Researcher: How can a nanobody grip a site where aromatic rings, charged side chains and exposed backbone lie together, mostly on loops? It has to cover greasy surface while leaving polar groups with partners. The target is an MmcQ/YjbR family DNA-binding protein.

Target sequence: MTLFDRKTFDRVLGEWPGVRFVDQWDSHVAKVGDKVFAVLGEREDWRLVVKCSEESFEILTSLEGIAQAPYFAKRKWISIGDHSPLEQEELEHYVRRSYELVAAGLTKKLRGELGIVIDNAPRL

Starting nanobody: QVQLVESGGGLVQVGGSLRLSCVVSGSISGMYLIGWYRQAPGKRREMVADIDFLGDTDYAGSVKGRFTISRDNAKKTSYLQMNNVKPEDTGVYYCRLNIRGDYWGQGTQVTVSS

A model of the two together, with the target as the first chain:
């Protein structure tokens, strides 16, 4: 039961408002409001790609199996390999955080139409 | 096989504008990053601008606010709009495609005259 499994990935992320999935770029992609927030890949070097905060970027990329995601122009995307030290709850936390960061960039009208409520409490 | 063809280089007066194009031929599958790099005589090749498969961009500090990278996915083309050019912008401009390896164009010369 890990987010690296496609069925688990879809089941967990699919519960969140506005989430849909598409196979694109030789990968399984999760979007909120047509914006990518997570990518599940078949490659060992970028099995799970998510957006993160600048603080989390510096912390997470210091861990084995986590690096800046290739092919993204912005540094705020990380690739998490299936051999990283993150437990399932931590994986779910960072994928949820990515969803929130990306959803915050949608218009207020679109978030309302999709039923998205973002918790503004401070966190990584 | 993937090939990159740059165009739009030439002579431009200080303060002027120039638009470079990079056409990608061949089949593109997967995630990619397209960039523009430049090399002045006697200097190292440097990054100018990047645009990724999502449309997100990044710029070298020396060109930020003056240059804009964009793309047209239907035409498989990247553009570099160069505004308010300076003598320091003179050099050979190369298009780079990073998609499971690096592909480079032959380069196009930009010369800024006073």

Modeller: The structures and binding effects are all computed, so experiments would have to confirm them. Numbering runs sequentially along each chain, not by an antibody scheme.

Researcher: Binder Y32 in CDR1 grazes target Y71, and L54 in CDR2 rests against target W25, V36 and F72. In CDR3, R100 hydrogen-bonds through its backbone to target Y71 but lies near the target's like-charged R43. How would you classify binding with Y32E, L54I and R100K?

Modeller: Predicted to decrease. I54 trades target W25 for W77, and neither E32 nor K100 holds a steady contact. Binder F53 gains target W46, but binder S29, D56 and N98 lose contacts. The loosening seems widespread, and no single substitution can be blamed.

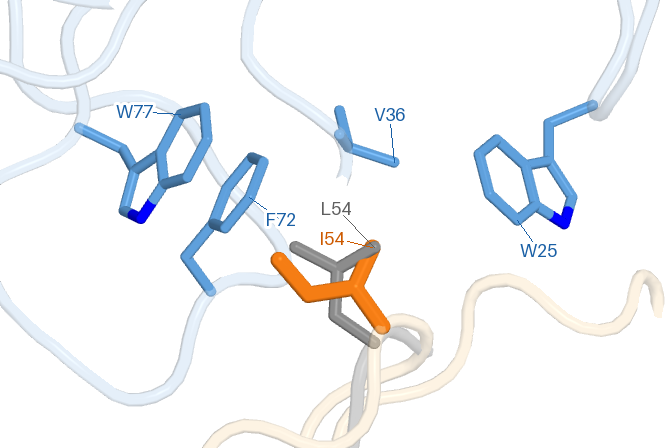
Binder L54I beside target W25, V36, F72 and W77, with the old side chain gray, the new one orange and target residues blue. Throughout, dashed lines are the polar contacts of just the one model drawn; the text goes by what most predictions agree on, which may be fewer bonds.

Researcher: Binder D58 in CDR2 brushes target A73, and N98 in CDR3 leans on target Y71. Do D58L and N98W make a better binder?

Modeller: No, a far worse one is predicted, with no reliable bound arrangement. Tryptophan may crowd target Y71, or leucine may suit the nearby backbone poorly.

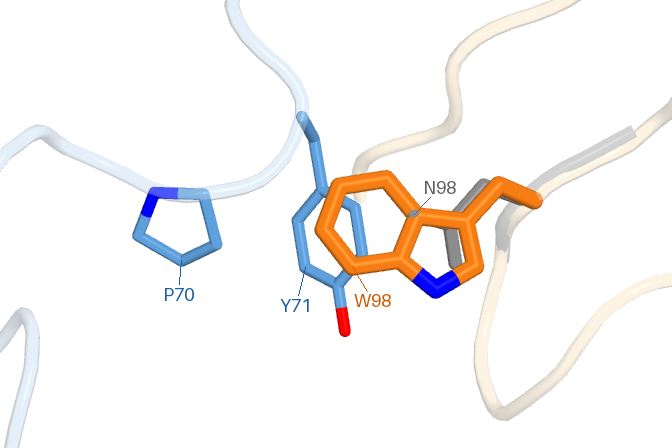
Binder N98W beside target P70 and Y71.

Researcher: Binder L33 in CDR1 contacts target Y71 and A73. In CDR2, D50 skims that alanine, and T57's backbone hydrogen-bonds to target K74. How do L33A, D50Y and T57D affect recognition?

Modeller: Predicted recognition suffers greatly, and the nanobody's placement becomes uncertain. Shortening leucine plausibly removes hydrophobic cover, though the added ring or relocated charge could also matter.

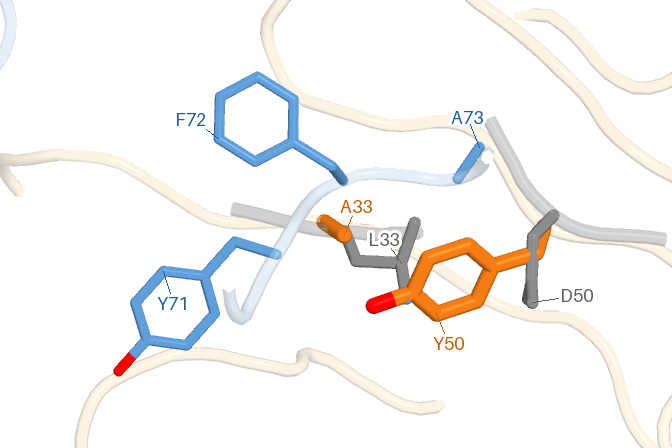
Binder L33A and D50Y beside target Y71, F72 and A73.

Researcher: Binder M31 in CDR1 nestles among target W25, V39, W46 and Y71, while I99 in CDR3 just reaches that tyrosine. Is M31I with I99L harmful or helpful?

Modeller: Very harmful, by prediction, leaving no trustworthy complex. Isoleucine branches near the backbone and may fit this aromatic pocket less well than flexible methionine.

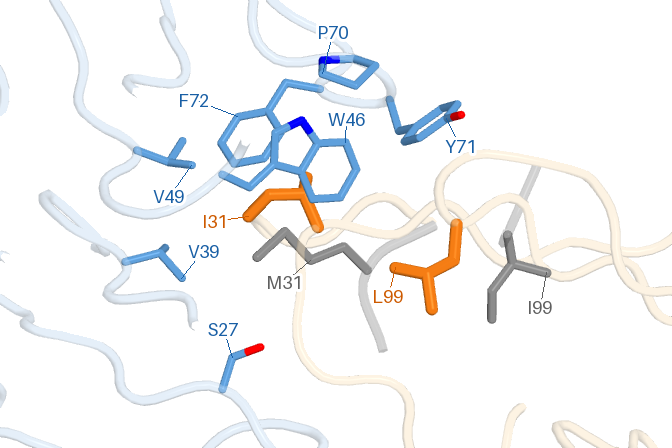
Binder M31I and I99L near target V39, W46, Y71 and F72.

Researcher: Binder L33 covers target Y71 and A73, and F53 in CDR2 meets target W25, Y71 and F72. How does the L33V, F53N mutant rank against the running best, still the starting design?

Modeller: Far below it in predicted binding, with no dependable placement. Both substitutions remove nonpolar surface, which probably leaves the target's rings poorly covered.

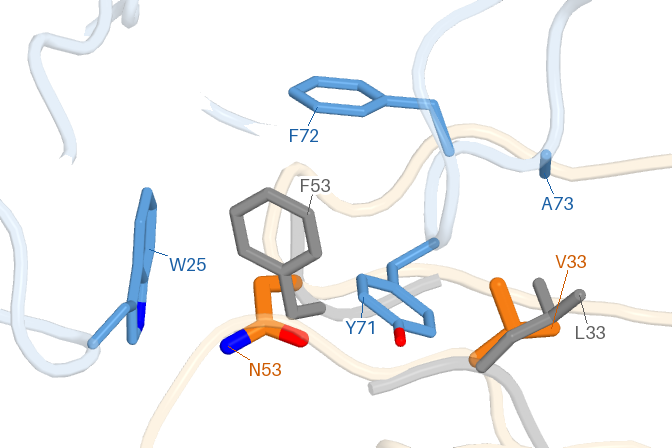
Binder L33V and F53N beside target W25, Y71, F72 and A73.

Researcher: Binder D58 hardly reaches target A73, and R100 bonds to target Y71 while sitting near R43. Do D58N and R100K do anything to binding?

Modeller: Yes, they are predicted to strengthen it, and both enter the running best. N58 lies against target A73 and hydrogen-bonds to its backbone, plausibly because an amide can donate a hydrogen where aspartate cannot. K100 loses the bond to Y71 and rests against target R43, though it remains positive. R100K also appeared in a losing mutant, so its own contribution is unclear.

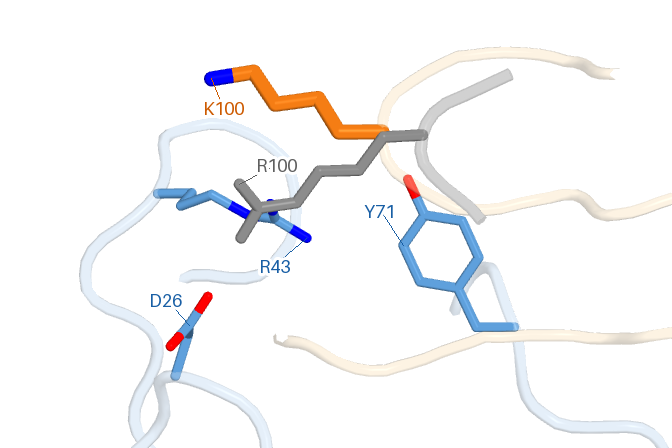
Binder R100K beside target D26, R43 and Y71.

Researcher: Binder M31 now sits among target W25, W46, Y71 and F72, and N58 holds target A73. How would you classify binding with M31Y and N58W?

Modeller: Sharply decreased in the prediction, with no convincing bound structure. Tryptophan removes the amide that bonded to the target's backbone, and tyrosine may bury a hydroxyl without a partner.

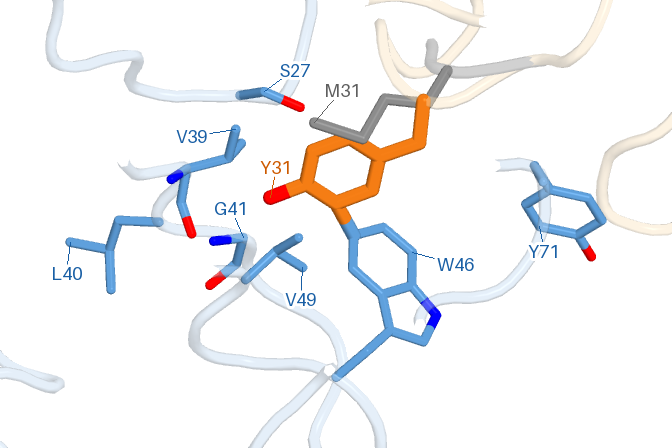
Binder M31Y near target V39, W46, V49 and Y71.

Researcher: With binder M31 in that same pocket and I99 grazing target Y71, do M31I and I99R make a better binder?

Modeller: No, the modelled binding is far worse. R99 settles against target Y71, but I31 keeps only W25 and Y71, and binder S29 loses its hydrogen bond to target D26. This again suggests that isoleucine fills the pocket poorly, although it is not tested alone.

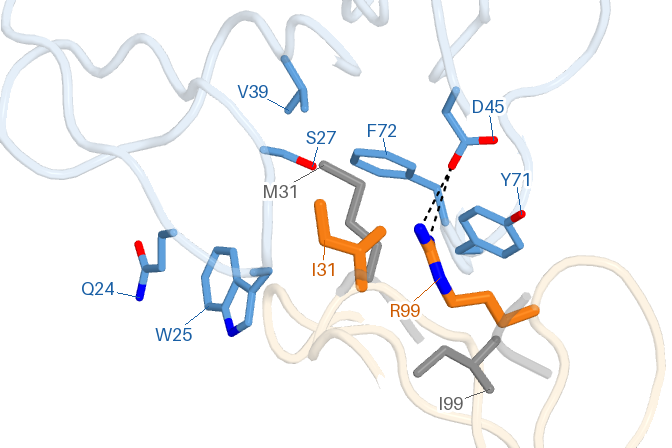
Binder M31I and I99R near target W25, V39, Y71 and F72.

Researcher: Binder S29 in CDR1 hydrogen-bonds to target D26, and I99 skims target Y71. What happens to recognition with S29P and I99L?

Modeller: It is expected to suffer. P29 has no lasting contact, L99 remains marginal, and binder N58 and N98 lose their packing against target A73 and Y71, respectively. Proline has neither a hydroxyl nor a backbone NH to offer the aspartate, a likely part of the cost.

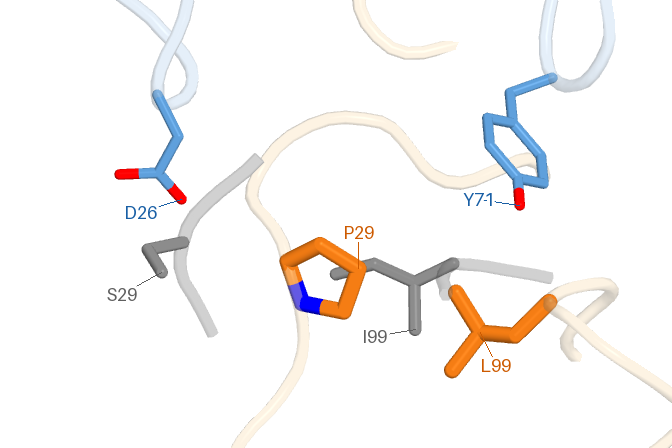
Binder S29P and I99L beside target D26 and Y71.

Researcher: Binder M31 and F53 share target W25, Y71 and F72, with M31 also reaching W46, and binder N98 touches Y71. Are M31F, F53M and N98R harmful or helpful together?

Modeller: Helpful, according to the prediction, and all join the running best. F31 keeps methionine's aromatic partners, M53 retains only target W25, R98 stays on Y71, and binder L54 gains target W77. Phenylalanine may fill the pocket more snugly while a flexible methionine at 53 makes room, but the credit belongs to the set.

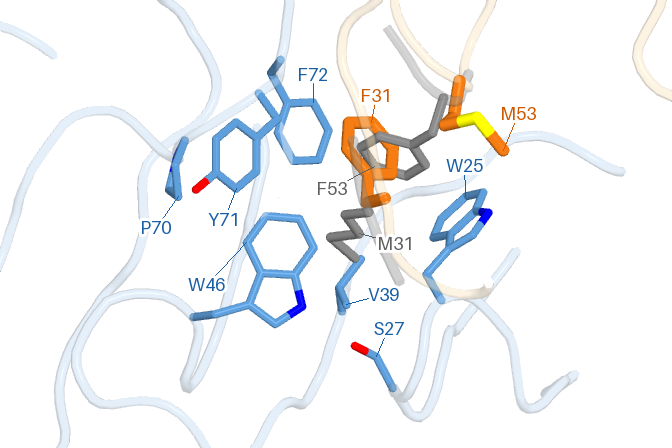
Binder M31F and F53M among target W25, W46, Y71 and F72.

Researcher: Binder F31 occupies that aromatic pocket, and D56 in CDR2 lies against target K74. Where does the F31W, D56L mutant rank against the running best?

Modeller: Far below it in computed binding. The nanobody shifts, and W31 leaves target W25, W46 and Y71 to lie among V39, V49, A69, P70, F72 and W77, bonding to P70's backbone. L56 only grazes target F72 and K74. Binder V24 and I28 pick up target W25, but S29 loses target D26, and L33 and D52 lose their packing on target A73. The larger ring may force this rearrangement, while leucine removes a charge suited to lysine.

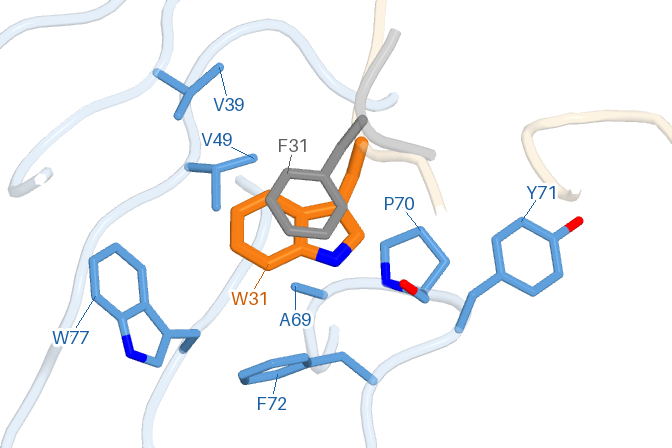
Binder F31W near target V39, V49, P70, F72 and W77, with the old binder overlaid on the new pose.

Researcher: Binder S29 bonds to target D26, F31 sits among the target's rings, and L33 covers target Y71 and A73. Do S29Q, F31V and L33Y change binding at all?

Modeller: Yes, they greatly weaken predicted binding, and the nanobody moves again. Q29 makes only glancing contacts, V31 meets target W46, V49 and F72, and Y33 keeps only Y71. Binder V24 and I28 again reach target W25, while binder D52, M53 and D56 lose packing. Reshaping CDR1 seems to unseat CDR2 as well.

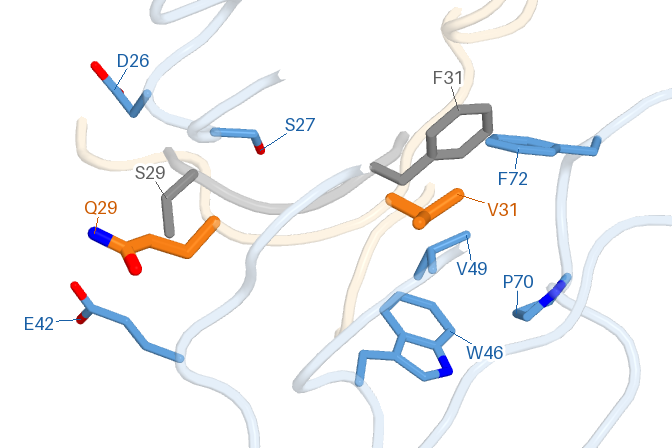
Binder F31V and S29Q near target D26, W46, V49 and F72, with the old binder overlaid on the new pose.

Researcher: Binder G30 in CDR1 brushes target W25 and D26, and I99 now hydrogen-bonds through its backbone to target Y71. How would you classify binding with G30S and I99L?

Modeller: Decreased, as modelled. Both positions keep their contacts, so those do not explain the loss. Glycine might permit a loop shape that serine strains.

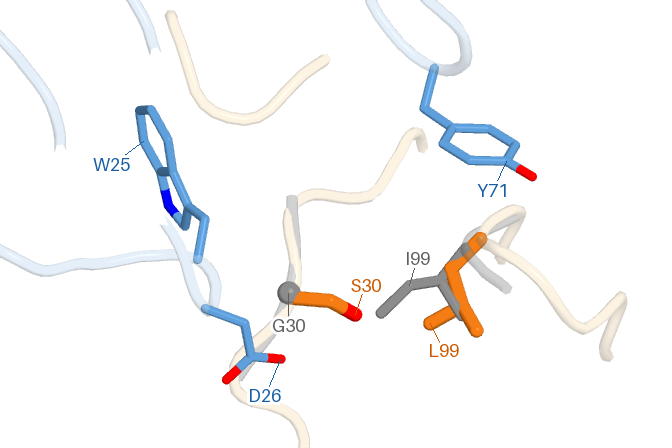
Binder G30S and I99L beside target W25, D26 and Y71.

Researcher: Binder I99 has that backbone bond, while K100 now only skims target R43 and Y71. Do I99Y and K100L make a better binder?

Modeller: Yes, they are predicted to, and both enter the running best. Y99 lies against target Y71, while L100 rests on R43 and supplies the backbone bond to Y71. Tyrosine plausibly adds ring contact, and leucine can meet arginine's hydrocarbon stem without charge repulsion. Their shares cannot be separated.

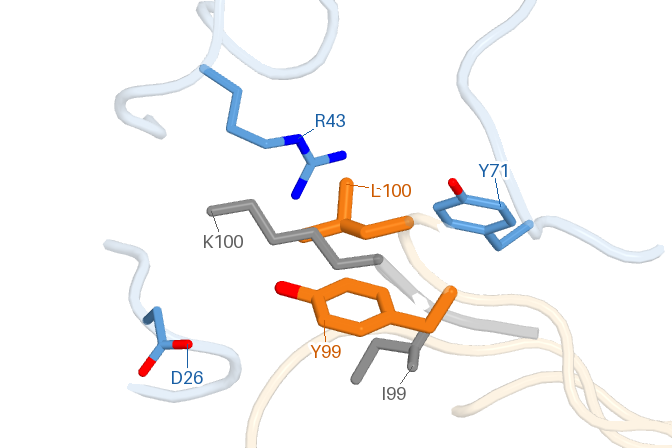
Binder K100L and I99Y beside target D26, R43 and Y71.

Researcher: Binder G30 grazes target W25 and D26. D52 in CDR2 contacts target F72 and A73, hydrogen-bonding to the alanine's backbone. How do G30A and D52L affect recognition?

Modeller: It suffers badly in the prediction, and no clear binding arrangement emerges. Leucine's side chain cannot replace that hydrogen bond, a likely cost, though losing glycine may contribute.

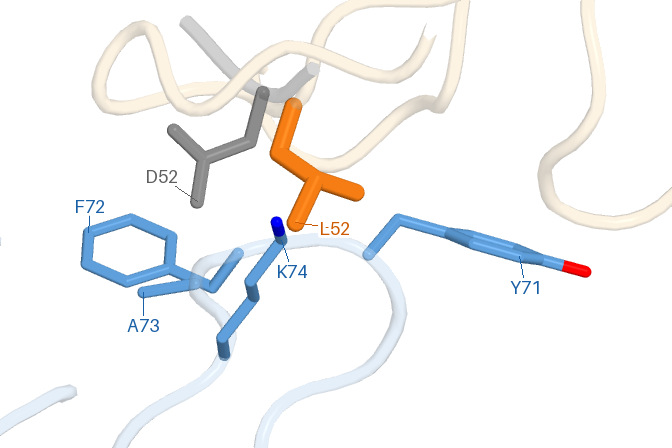
Binder D52L beside target Y71, F72, A73 and K74.

Researcher: Binder S29 bonds to target D26, G30 brushes target W25 and D26, and N58 now bonds to both target K74 and A73's backbone. Are S29T, G30N and N58E harmful or helpful?

Modeller: Strongly harmful to expected binding, with the placement unresolved. Glutamate might attract the lysine, but it is longer than asparagine and lacks its hydrogen donor. The CDR1 substitutions could also distort their loop.

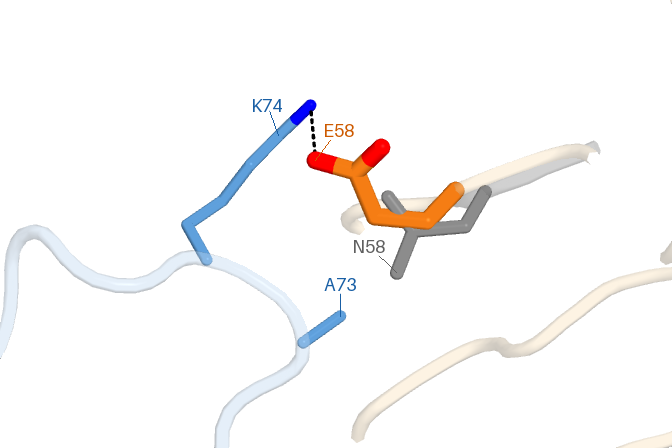
Binder N58E beside target A73 and K74.

Researcher: Which design is best overall?

Modeller: The one carrying M31F, F53M, D58N, N98R, I99Y and R100L, the last by way of lysine. Its predicted binding is far better than the starting design's, and its interface is modelled with confidence.

Final nanobody: QVQLVESGGGLVQVGGSLRLSCVVSGSISGFYLIGWYRQAPGKRREMVADIDMLGDTNYAGSVKGRFTISRDNAKKTSYLQMNNVKPEDTGVYYCRLRYLGDYWGQGTQVTVSS

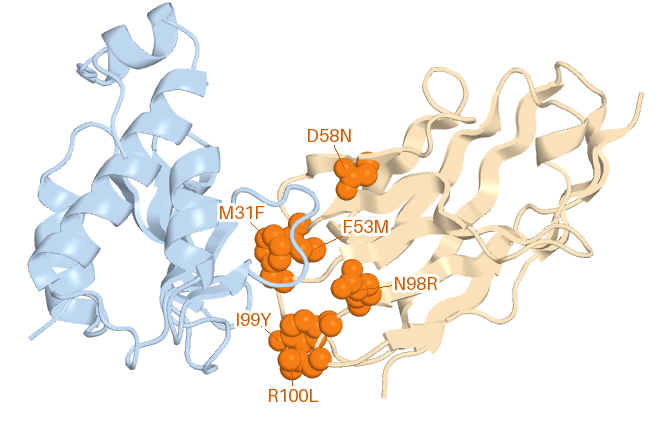
The whole final complex, with the target pale blue, the binder pale orange and side chains that differ from the start as orange spheres.

Researcher: What does this target want from a binder?

Modeller: The predictions favor a hydrophobic centre, with binder F31 among target W25, W46, Y71 and F72, supported by the aliphatic L33, M53 and L54. Around it they favor compact polar residues: binder S29 for target D26, D52 and N58 for the backbone of target A73, and D56 and T57's backbone for target K74. In CDR3 they favor R98 and an aromatic Y99 against target Y71, with an uncharged L100 beside target R43.

They disfavor mutants with isoleucine, valine, tyrosine or tryptophan at binder position 31, replacements for G30 or L33, or the loss of those surrounding hydrogen bonds. Because the substitutions come in groups, each preference for a single position remains an inference.